# Fitting a minibinder to a restriction endonuclease

How do we get a small protein to hold a surface that is part oily and part charged? Our target, a restriction endonuclease, offers a mostly helical site where hydrophobic side chains lie among acids, bases and amides. A binder has to cover the former while accommodating the latter.

Here is the target: MAAFTDAVHDALADALAERLPGFDWTTEERVRRTPVDVAGETADRRVFVEVEMRRADPANNPVKLARYADAGDFDRPVFLVQAFSDYYALDTGGVSSKRANAEFVGALADDHVPGFAYRALDLPLAPPKHGEYAEEWRPAVDALADELVELV

And here is our starting binder, three helices in 63 residues: MSELERIVREFAANPGSPEALRALRRAFAEISPGEGYELFLVLLRLMEESFEAEDREEEERRR

In silico complex, binder last:
Amino acid sequence: MAAFTDAVHDALADALAERLPGFDWTTEERVRRTPVDVAGETADRRVFVEVEMRRADPANNPVKLARYADAGDFDRPVFLVQAFSDYYALDTGGVSSKRANAEFVGALADDHVPGFAYRALDLPLAPPKHGEYAEEWRPAVDALADELVELV
Amino acid sequence: MSELERIVREFAANPGSPEALRALRRAFAEISPGEGYELFLVLLRLMEESFEAEDREEEERRR
Repeated sequence: MAAFTDAVHDALADALAERLPGFDWTTEERVRRTPVDVAGETADRRVFVEVEMRRADPANNPVKLARYADAGDFDRPVFLVQAFSDYYALDTGGVSSKRANAEFVGALADDHVPGFAYRALDLPLAPPKHGEYAEEWRPAVDALADELVELV
Repeated sequence: MSELERIVREFAANPGSPEALRALRRAFAEISPGEGYELFLVLLRLMEESFEAEDREEEERRR
């Protein structure tokens, strides 16, 4: 795990804990064999946040988590949020087909899997080269946390 | 249903394809909710199998 990605996950968990103290927030929580970037829970529900920096197949996350939910793996309703970096933003406006595919699968899971909800959000930063930090990354994380507060 | 299955398989095989996404989106818009659930489960299975097959190939190359 790159140091920058770890820092983003930690900062997001901290920002969410500050804003939503009723949840227990963790990073890298394992769901089956899959670590989830940031996870929160109350007695009544679970929230998973996956941060998509530049992954080639971001639809993997909603596919796996939706199948787990459909299989009955969770004892509470699950809300999956994917936060997409500017890697997935097109210069012409709109989003890359990789993000569009993930969003479509997530929306279908929201419609068809009881106890599973999905939203896609922006993480407004360009992912840096390996070993580097993106400029202005903390404000981007704070903006994402602010949007998450409005959804949960 | 064989056309619906073909559309789903094409999307699962080409997850970055705008054409495959458009066909899949149209298919789900035109079928009933019950048919949509069943088709969605097929989609999930095929996409998961594709991801797992790639993971197995990479693991075998490391041996």

Every structure and binding outcome here is computed, not measured. Each mutant is built on the best design so far, the current lead, and compared with it. Substitutions are always in the binder.

## Phe11Tyr, Tyr37Val, Phe40Tyr and Leu44Phe

In the mutant with tyrosine in place of Phe11 and Phe40, valine in place of Tyr37 and phenylalanine in place of Leu44, the predicted hold on the target is weaker.

Originally, Phe11 meets target Asn101, Tyr37 hydrogen-bonds to target Asp70, Phe40 covers target Leu108, Ala109 and His112, and Leu44 touches target Val63 and Arg67. Valine cannot make that hydrogen bond, but the mutant has no reliable pose, and we cannot single out a cause.

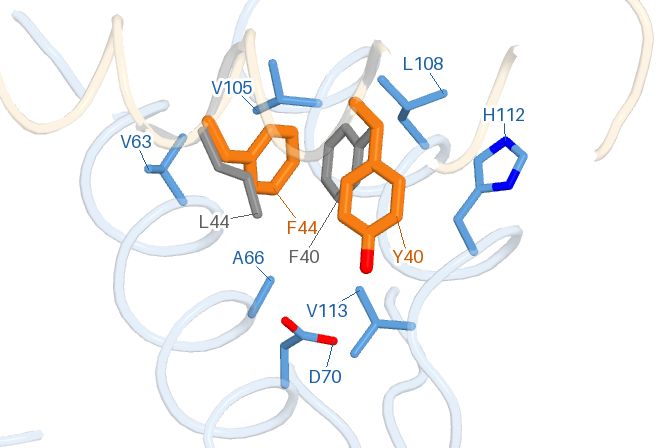
Phenylalanine in place of Leu44 and tyrosine in place of Phe40 near target Val63, Leu108 and His112, with old side chains gray, new ones orange and target residues blue. Throughout, dashed lines are the polar contacts of just the one model drawn; the text counts only contacts that most of the models share.

## Gly16Lys and Leu41Ile

Lysine in place of Gly16, with isoleucine in place of Leu41, is predicted to be detrimental to binding.

The loop glycine makes a backbone hydrogen bond to target Ser97, while Leu41 only grazes target Asp70. Perhaps the loop resists lysine, although the mutant's placement is too uncertain to tell.

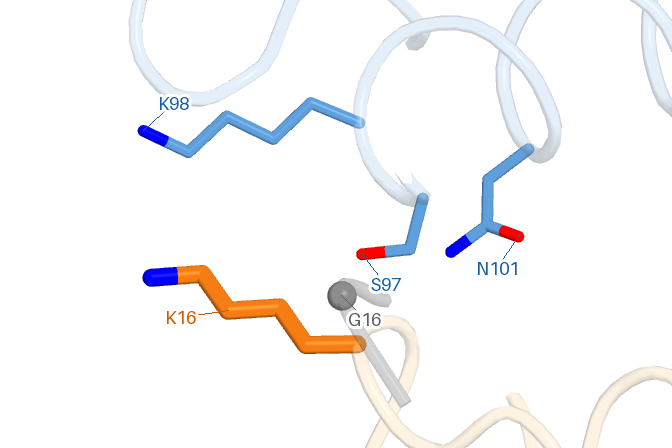
Lysine in place of Gly16, beside target Ser97, Lys98 and Asn101.

## Leu21Ala, Leu24Gln, Arg25Lys and Phe28Met

Now, with alanine in place of Leu21, glutamine in place of Leu24, lysine in place of Arg25 and methionine in place of Phe28, modelled binding gets much worse.

All four original residues, on the second helix, gather around target Phe104. No dependable pose emerges, plausibly because that ring loses too much hydrophobic cover at once.

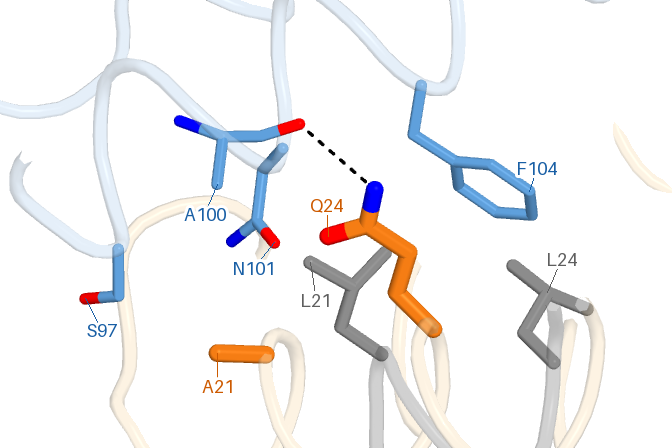
Alanine in place of Leu21 and glutamine in place of Leu24, near target Ala100 and Phe104.

## Pro15Leu

After we put leucine in place of Pro15, the predicted affinity is much higher.

This loop position makes a backbone hydrogen bond to target Asn101 both before and after, so the contacts don't explain the gain. Removing proline's ring may let the loop settle more comfortably. This mutant replaces the starting binder as the current lead.

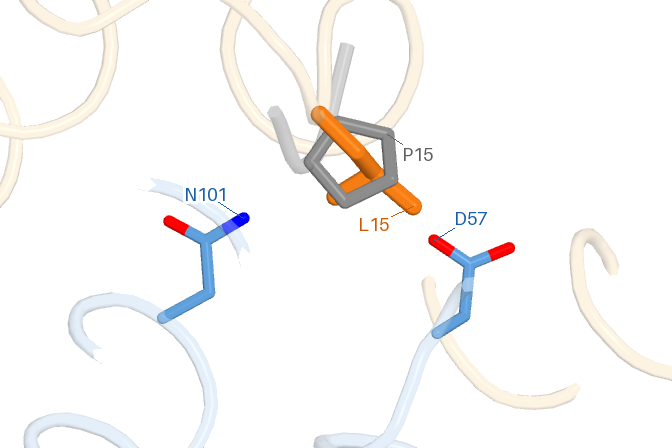
Leucine in place of Pro15, with target Asp57 and Asn101.

## Gly16Asp and Arg25Gln

In the mutant with aspartate in place of Gly16 and glutamine in place of Arg25, the computed hold is stronger.

Where glycine just brushes target Ser97, aspartate forms a salt bridge with target Lys98. Glutamine lies against target Phe104, as arginine does. The charge pair is a tempting explanation, but neither substitution is tested alone. We carry both forward.

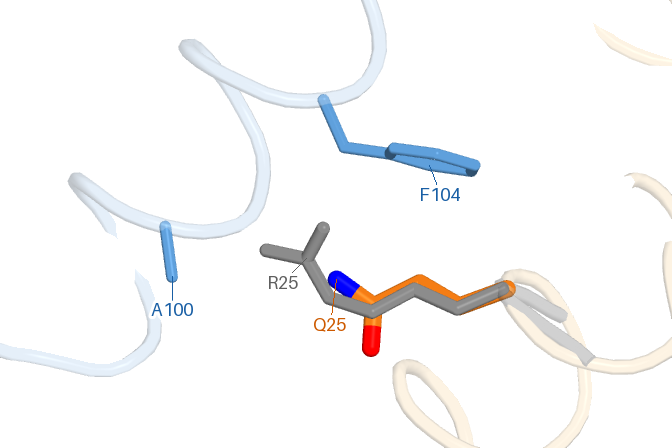
Glutamine in place of Arg25, beside target Ala100 and Phe104.

## Phe40Arg

Arginine in place of Phe40 is expected, relative to the current lead, to be highly detrimental to binding.

From the third helix, arginine still reaches target Leu108 and His112, even hydrogen-bonding to the histidine, but loses target Ala109. Nearby contacts shift, and binder Tyr37 loses its hydrogen bond to target Asp70. A charge probably sits poorly in this largely nonpolar patch.

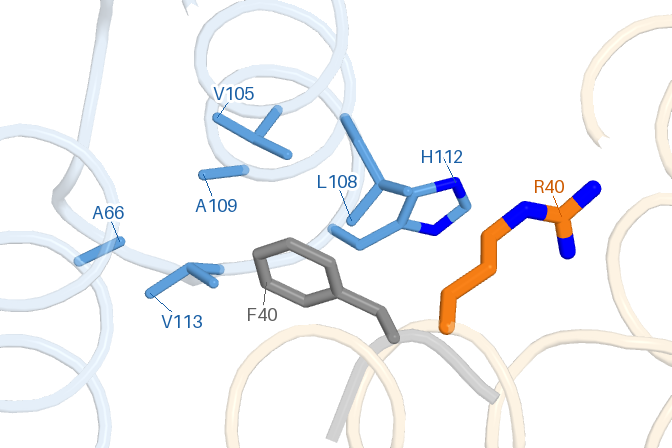
Arginine in place of Phe40, among target Leu108, Ala109 and His112.

## Phe11Tyr and Leu43Phe

When it comes to tyrosine in place of Phe11 and phenylalanine in place of Leu43, predicted binding gets much worse.

Position 11 trades packing against target Asn101 for a hydrogen bond. Position 43 goes from skimming target Val105 and Leu108 to pressing on both and on Phe104, while binder Met47 loses Val105. Crowding or the cost of burying a hydroxyl could outweigh the new contacts.

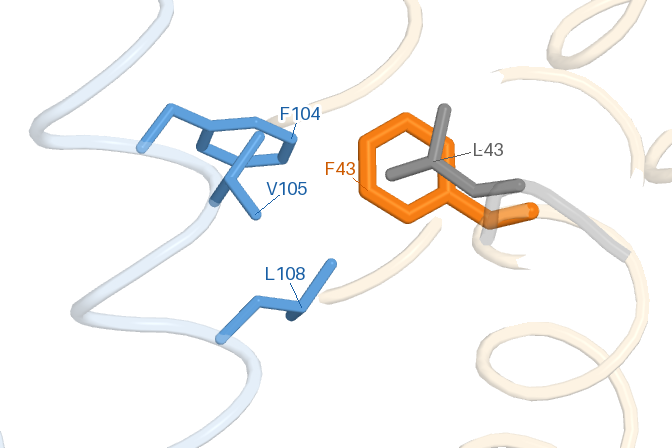
Phenylalanine in place of Leu43, facing target Phe104, Val105 and Leu108.

## Asp55Arg

After we put arginine in place of Asp55, the computed affinity is about the same.

A salt bridge from the third helix to target Lys64 gives way to two neighbouring positive charges. We might expect a penalty, but water may screen these charges enough that the pairing matters little.

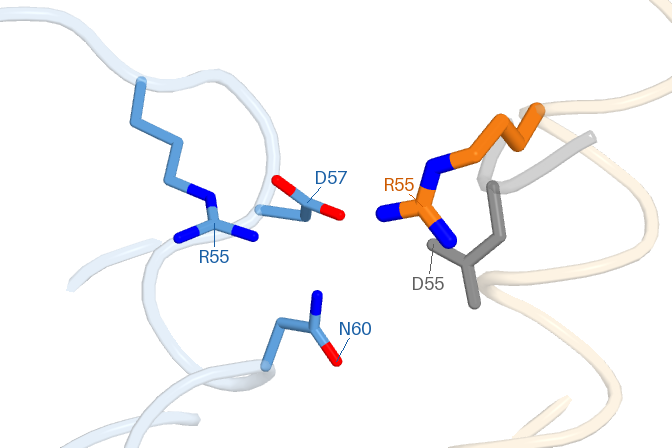
Arginine in place of binder Asp55 near the target's Arg55, Asp57 and Asn60, with the old binder laid onto the new pose.

## Leu21Ile, Gln25Glu, Tyr37Phe and Glu59Asp

In the mutant with isoleucine in place of Leu21, glutamate in place of Gln25, phenylalanine in place of Tyr37 and aspartate in place of Glu59, the modelled hold is far weaker.

In the current lead, Leu21 and Gln25 meet target Phe104, Tyr37 hydrogen-bonds to target Asp70, and Glu59 pairs with target Arg33. Modest changes in branching, charge, hydrogen bonding and reach may add up, though we have no trustworthy pose to inspect.

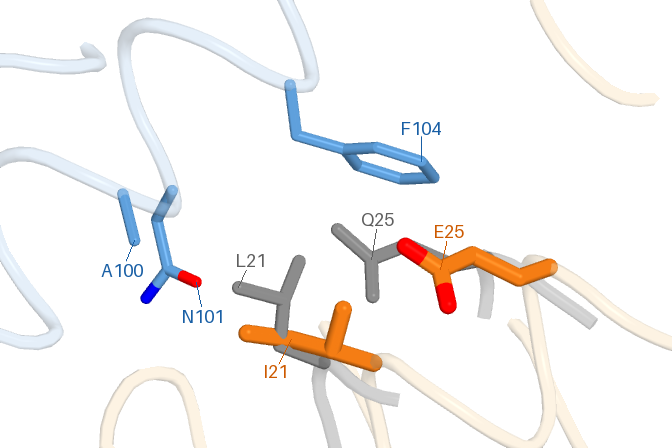
Isoleucine in place of Leu21 and glutamate in place of Gln25, near target Ala100, Asn101 and Phe104.

## Leu24Ala, Leu44Ile, Asp55Arg and Glu58Arg

Alanine in place of Leu24, isoleucine in place of Leu44 and arginine in place of both Asp55 and Glu58 are together predicted to benefit binding.

Ala24 still touches target Phe104, and Ile44 keeps target Val63 and Arg67 while releasing Ala66. Binder Phe11 now reaches Phe104 and binder Phe40 reaches Ala66, whereas neither new arginine holds a lasting contact. The rings may be settling better, but the credit belongs to the set. All four enter the current lead.

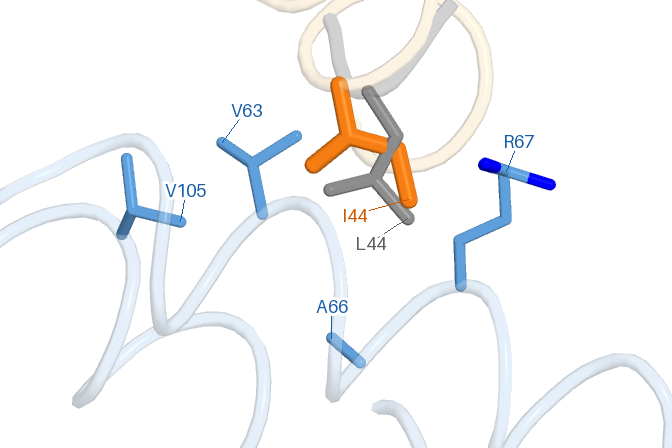
Isoleucine in place of Leu44, beside target Val63, Ala66 and Arg67.

## Leu21Arg

Now, with arginine in place of Leu21, predicted binding stays roughly where it is.

Arginine preserves leucine's contacts with target Ala100 and Phe104, presumably through its hydrocarbon stem, and adds a hydrogen bond to target Asn101. That bond may only repay the cost of shedding water. We keep leucine.

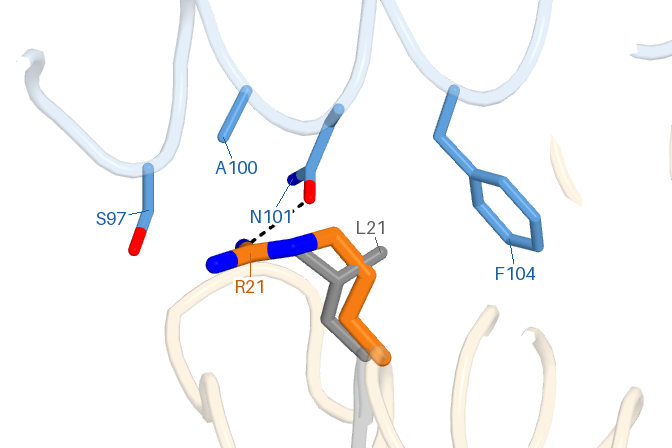
Arginine in place of Leu21, with target Ala100, Asn101 and Phe104.

## Ser17Asn and Phe51Ile

After we put asparagine in place of Ser17 and isoleucine in place of Phe51, the modelled affinity is essentially the same.

Loop position 17 has no steady partner either way. Isoleucine covers target Asp57, Ala59 and Asn60 as phenylalanine does, suggesting that a ring is optional here. Binder Arg55 and Arg58 gain salt bridges to Asp57, while binder Glu48 loses packing against target Arg67. Neither substitution is kept.

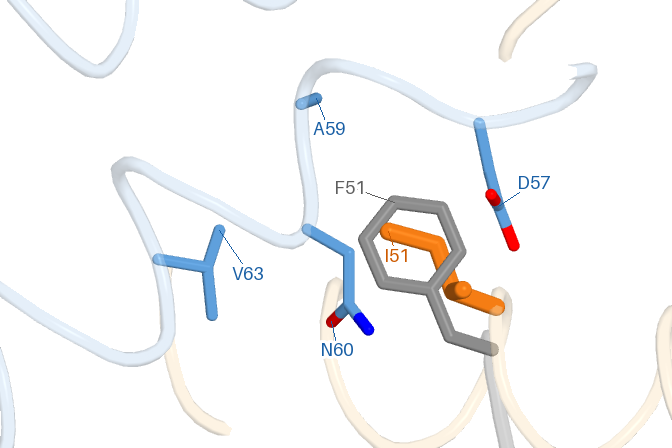
Isoleucine in place of Phe51, against target Asp57, Ala59 and Asn60.

## Phe40Ala

In the mutant with alanine in place of Phe40, the predicted hold is weaker.

The ring spans target Ala66, Leu108, Ala109, His112 and Val113, whereas alanine reaches only His112. Taken with the arginine mutant, this suggests that the patch favors a side chain both large and nonpolar.

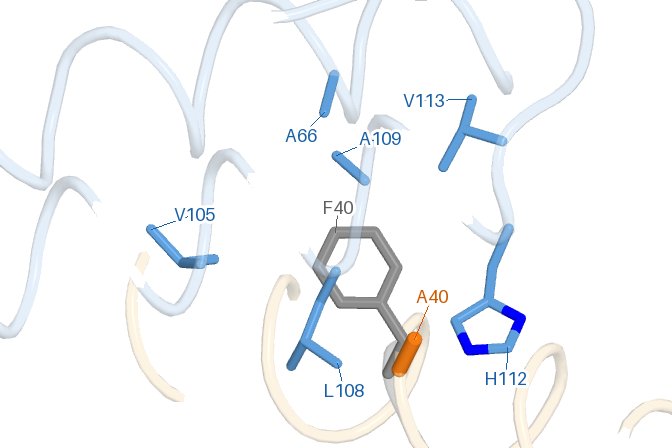
Alanine in place of Phe40, facing target Ala66, Leu108, His112 and Val113.

## Arg9Glu and Glu19Ala

Glutamate in place of Arg9, with alanine in place of Glu19, is expected to be roughly neutral for binding.

These positions, on the first and second helices, make no persistent target contact before or after, which fits the outcome. The current lead stands.

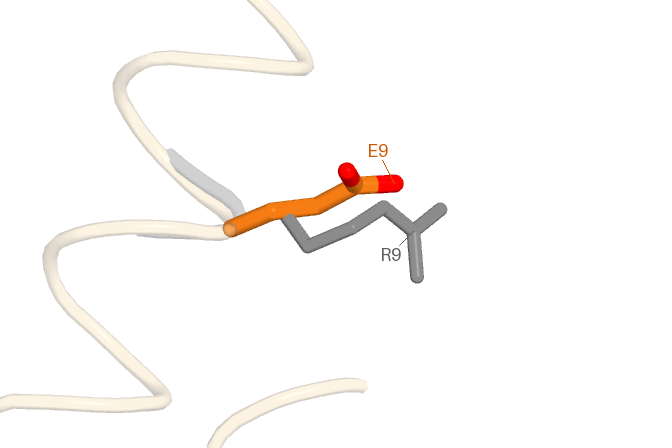
Glutamate in place of Arg9, with no target residue close enough to draw.

## Pro18His, Pro33Asn, Phe40Thr and Phe51Lys

When it comes to histidine in place of Pro18, asparagine in place of Pro33, threonine in place of Phe40 and lysine in place of Phe51, computed binding gets far worse.

The prolines only skim target Ser97 and His112, but the phenylalanines cover the patches around target Leu108 and Ala59. Making both positions polar plausibly costs packing, though the mutant cannot be placed with confidence.

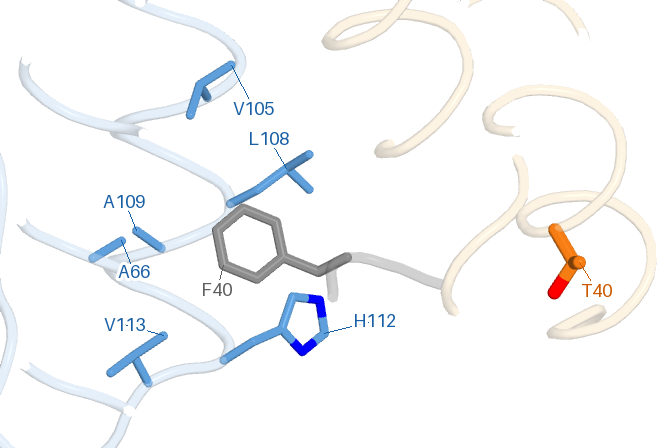
Threonine in place of Phe40 near target Leu108 and His112, with the mutant laid onto the earlier design's pose.

## Pro18Thr, Phe28Leu, Pro33Leu and Phe51Asn

After we put threonine in place of Pro18, leucine in place of both Phe28 and Pro33, and asparagine in place of Phe51, the predicted affinity is much lower.

We remove the rings that rest on target Phe104 and Leu108 and around target Ala59, and no clear pose remains. Lost packing may be responsible, but so may the loss of prolines that could help shape the binder's helix ends.

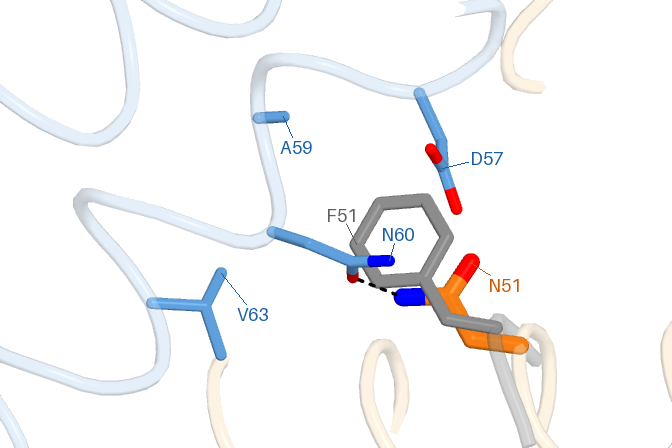
Asparagine in place of Phe51, near target Asp57, Ala59 and Asn60.

## Glu48Ala

In the mutant with alanine in place of Glu48, the computed hold is practically unchanged.

Glutamate lies against target Val63 and Arg67 and forms a salt bridge with the latter. Alanine keeps only the packing against Arg67, while binder Phe40 gains target Val105. The bridge appears dispensable, although the current lead retains glutamate.

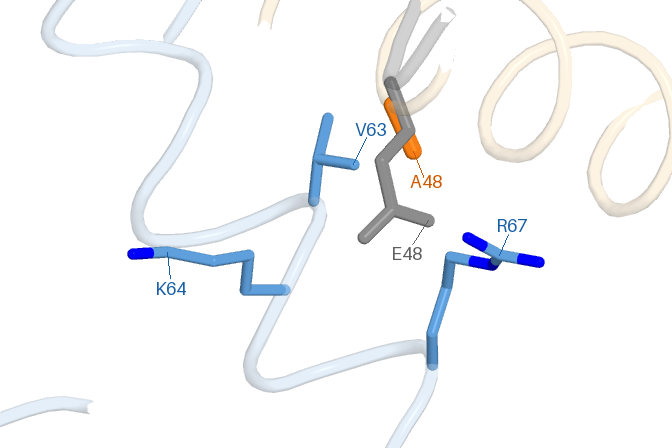
Alanine in place of Glu48, beside target Val63, Lys64 and Arg67.

## Leu21Ile, Ala24Arg, Leu41Met and Glu48Arg

Isoleucine in place of Leu21, methionine in place of Leu41 and arginine in place of both Ala24 and Glu48 are predicted to be highly detrimental together.

Arg48 could repel target Arg67, glutamate's former partner, and Arg24 could crowd target Phe104 where alanine fits. With four substitutions and an unresolved pose, both ideas remain conjecture.

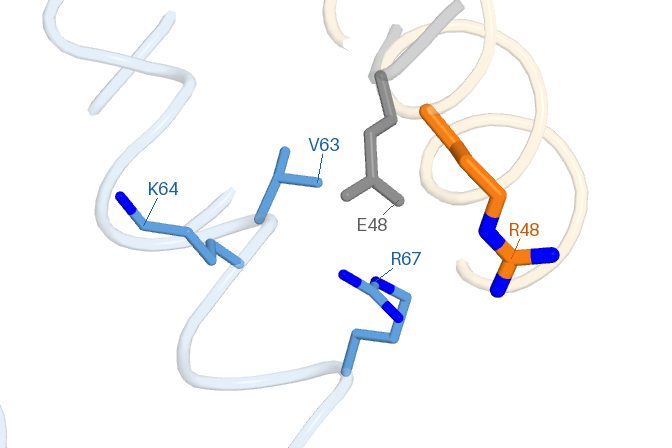
Arginine in place of Glu48, near target Val63, Lys64 and Arg67.

## Phe11Val, Asp16Asn, Leu41Gln and Glu48Asn

Now, with valine in place of Phe11, asparagine in place of both Asp16 and Glu48, and glutamine in place of Leu41, modelled binding gets much worse.

Valine loses target Phe104 and scarcely reaches Asn101, while binder Phe40 loses target Ala66. Asn16 and Gln41 turn glancing contacts into hydrogen bonds with target Ser97 and Asp70, the first through backbone, and Asn48 trades the salt bridge to target Arg67 for a hydrogen bond. Binder Glu54 also approaches the like-charged target Asp57. The new bonds apparently cannot compensate.

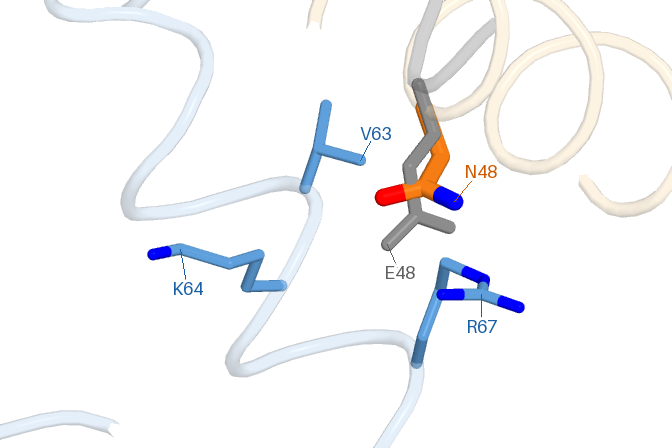
Asparagine in place of Glu48, with target Val63, Lys64 and Arg67.

## What this target wants

The best design overall is predicted to bind far better than the start. It carries Leu15, Asp16, Ala24, Gln25, Ile44, Arg55 and Arg58, and reads: MSELERIVREFAANLDSPEALRAAQRAFAEISPGEGYELFLVLIRLMEESFEAERREREERRR

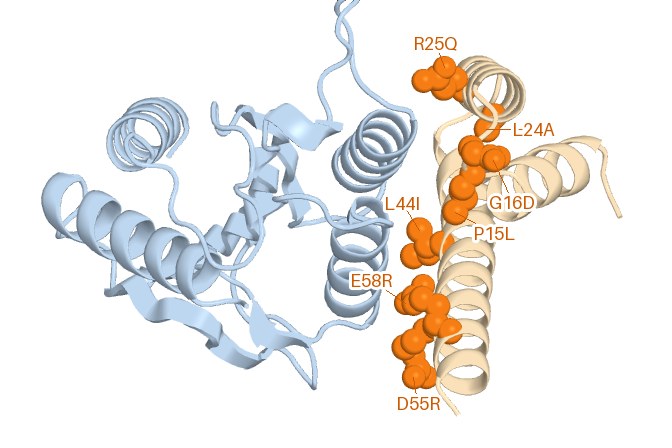
The final complex, with the target pale blue, the binder pale orange and side chains that differ from the start as orange spheres.

The predictions favor hydrophobic cover above all. Binder position 40 wants a large nonpolar side chain over target Leu108 and its neighbours, and fares worse with alanine or arginine. Binder Phe11, Leu21 and Phe28 surround target Phe104, alongside a small Ala24 and a neutral Gln25, with arginine tolerated at 21. Binder Ile44 and Met47 cover target Val63, and position 51 appears to accept either phenylalanine or isoleucine.

In the binder's loop, leucine in place of Pro15 is the clearest single predicted gain. Asp16 arrives in a favorable pair, though its salt bridge does not persist in the final design. Tyr37 keeps its hydrogen bond to target Asp70 and seems worth preserving, but it is never changed alone.

Salt bridges from binder positions 48 and 55 seem to matter little. The predictions favor keeping the packed face intact, and they caution against stripping several hydrophobic side chains at once or trading their contacts for hydrogen bonds.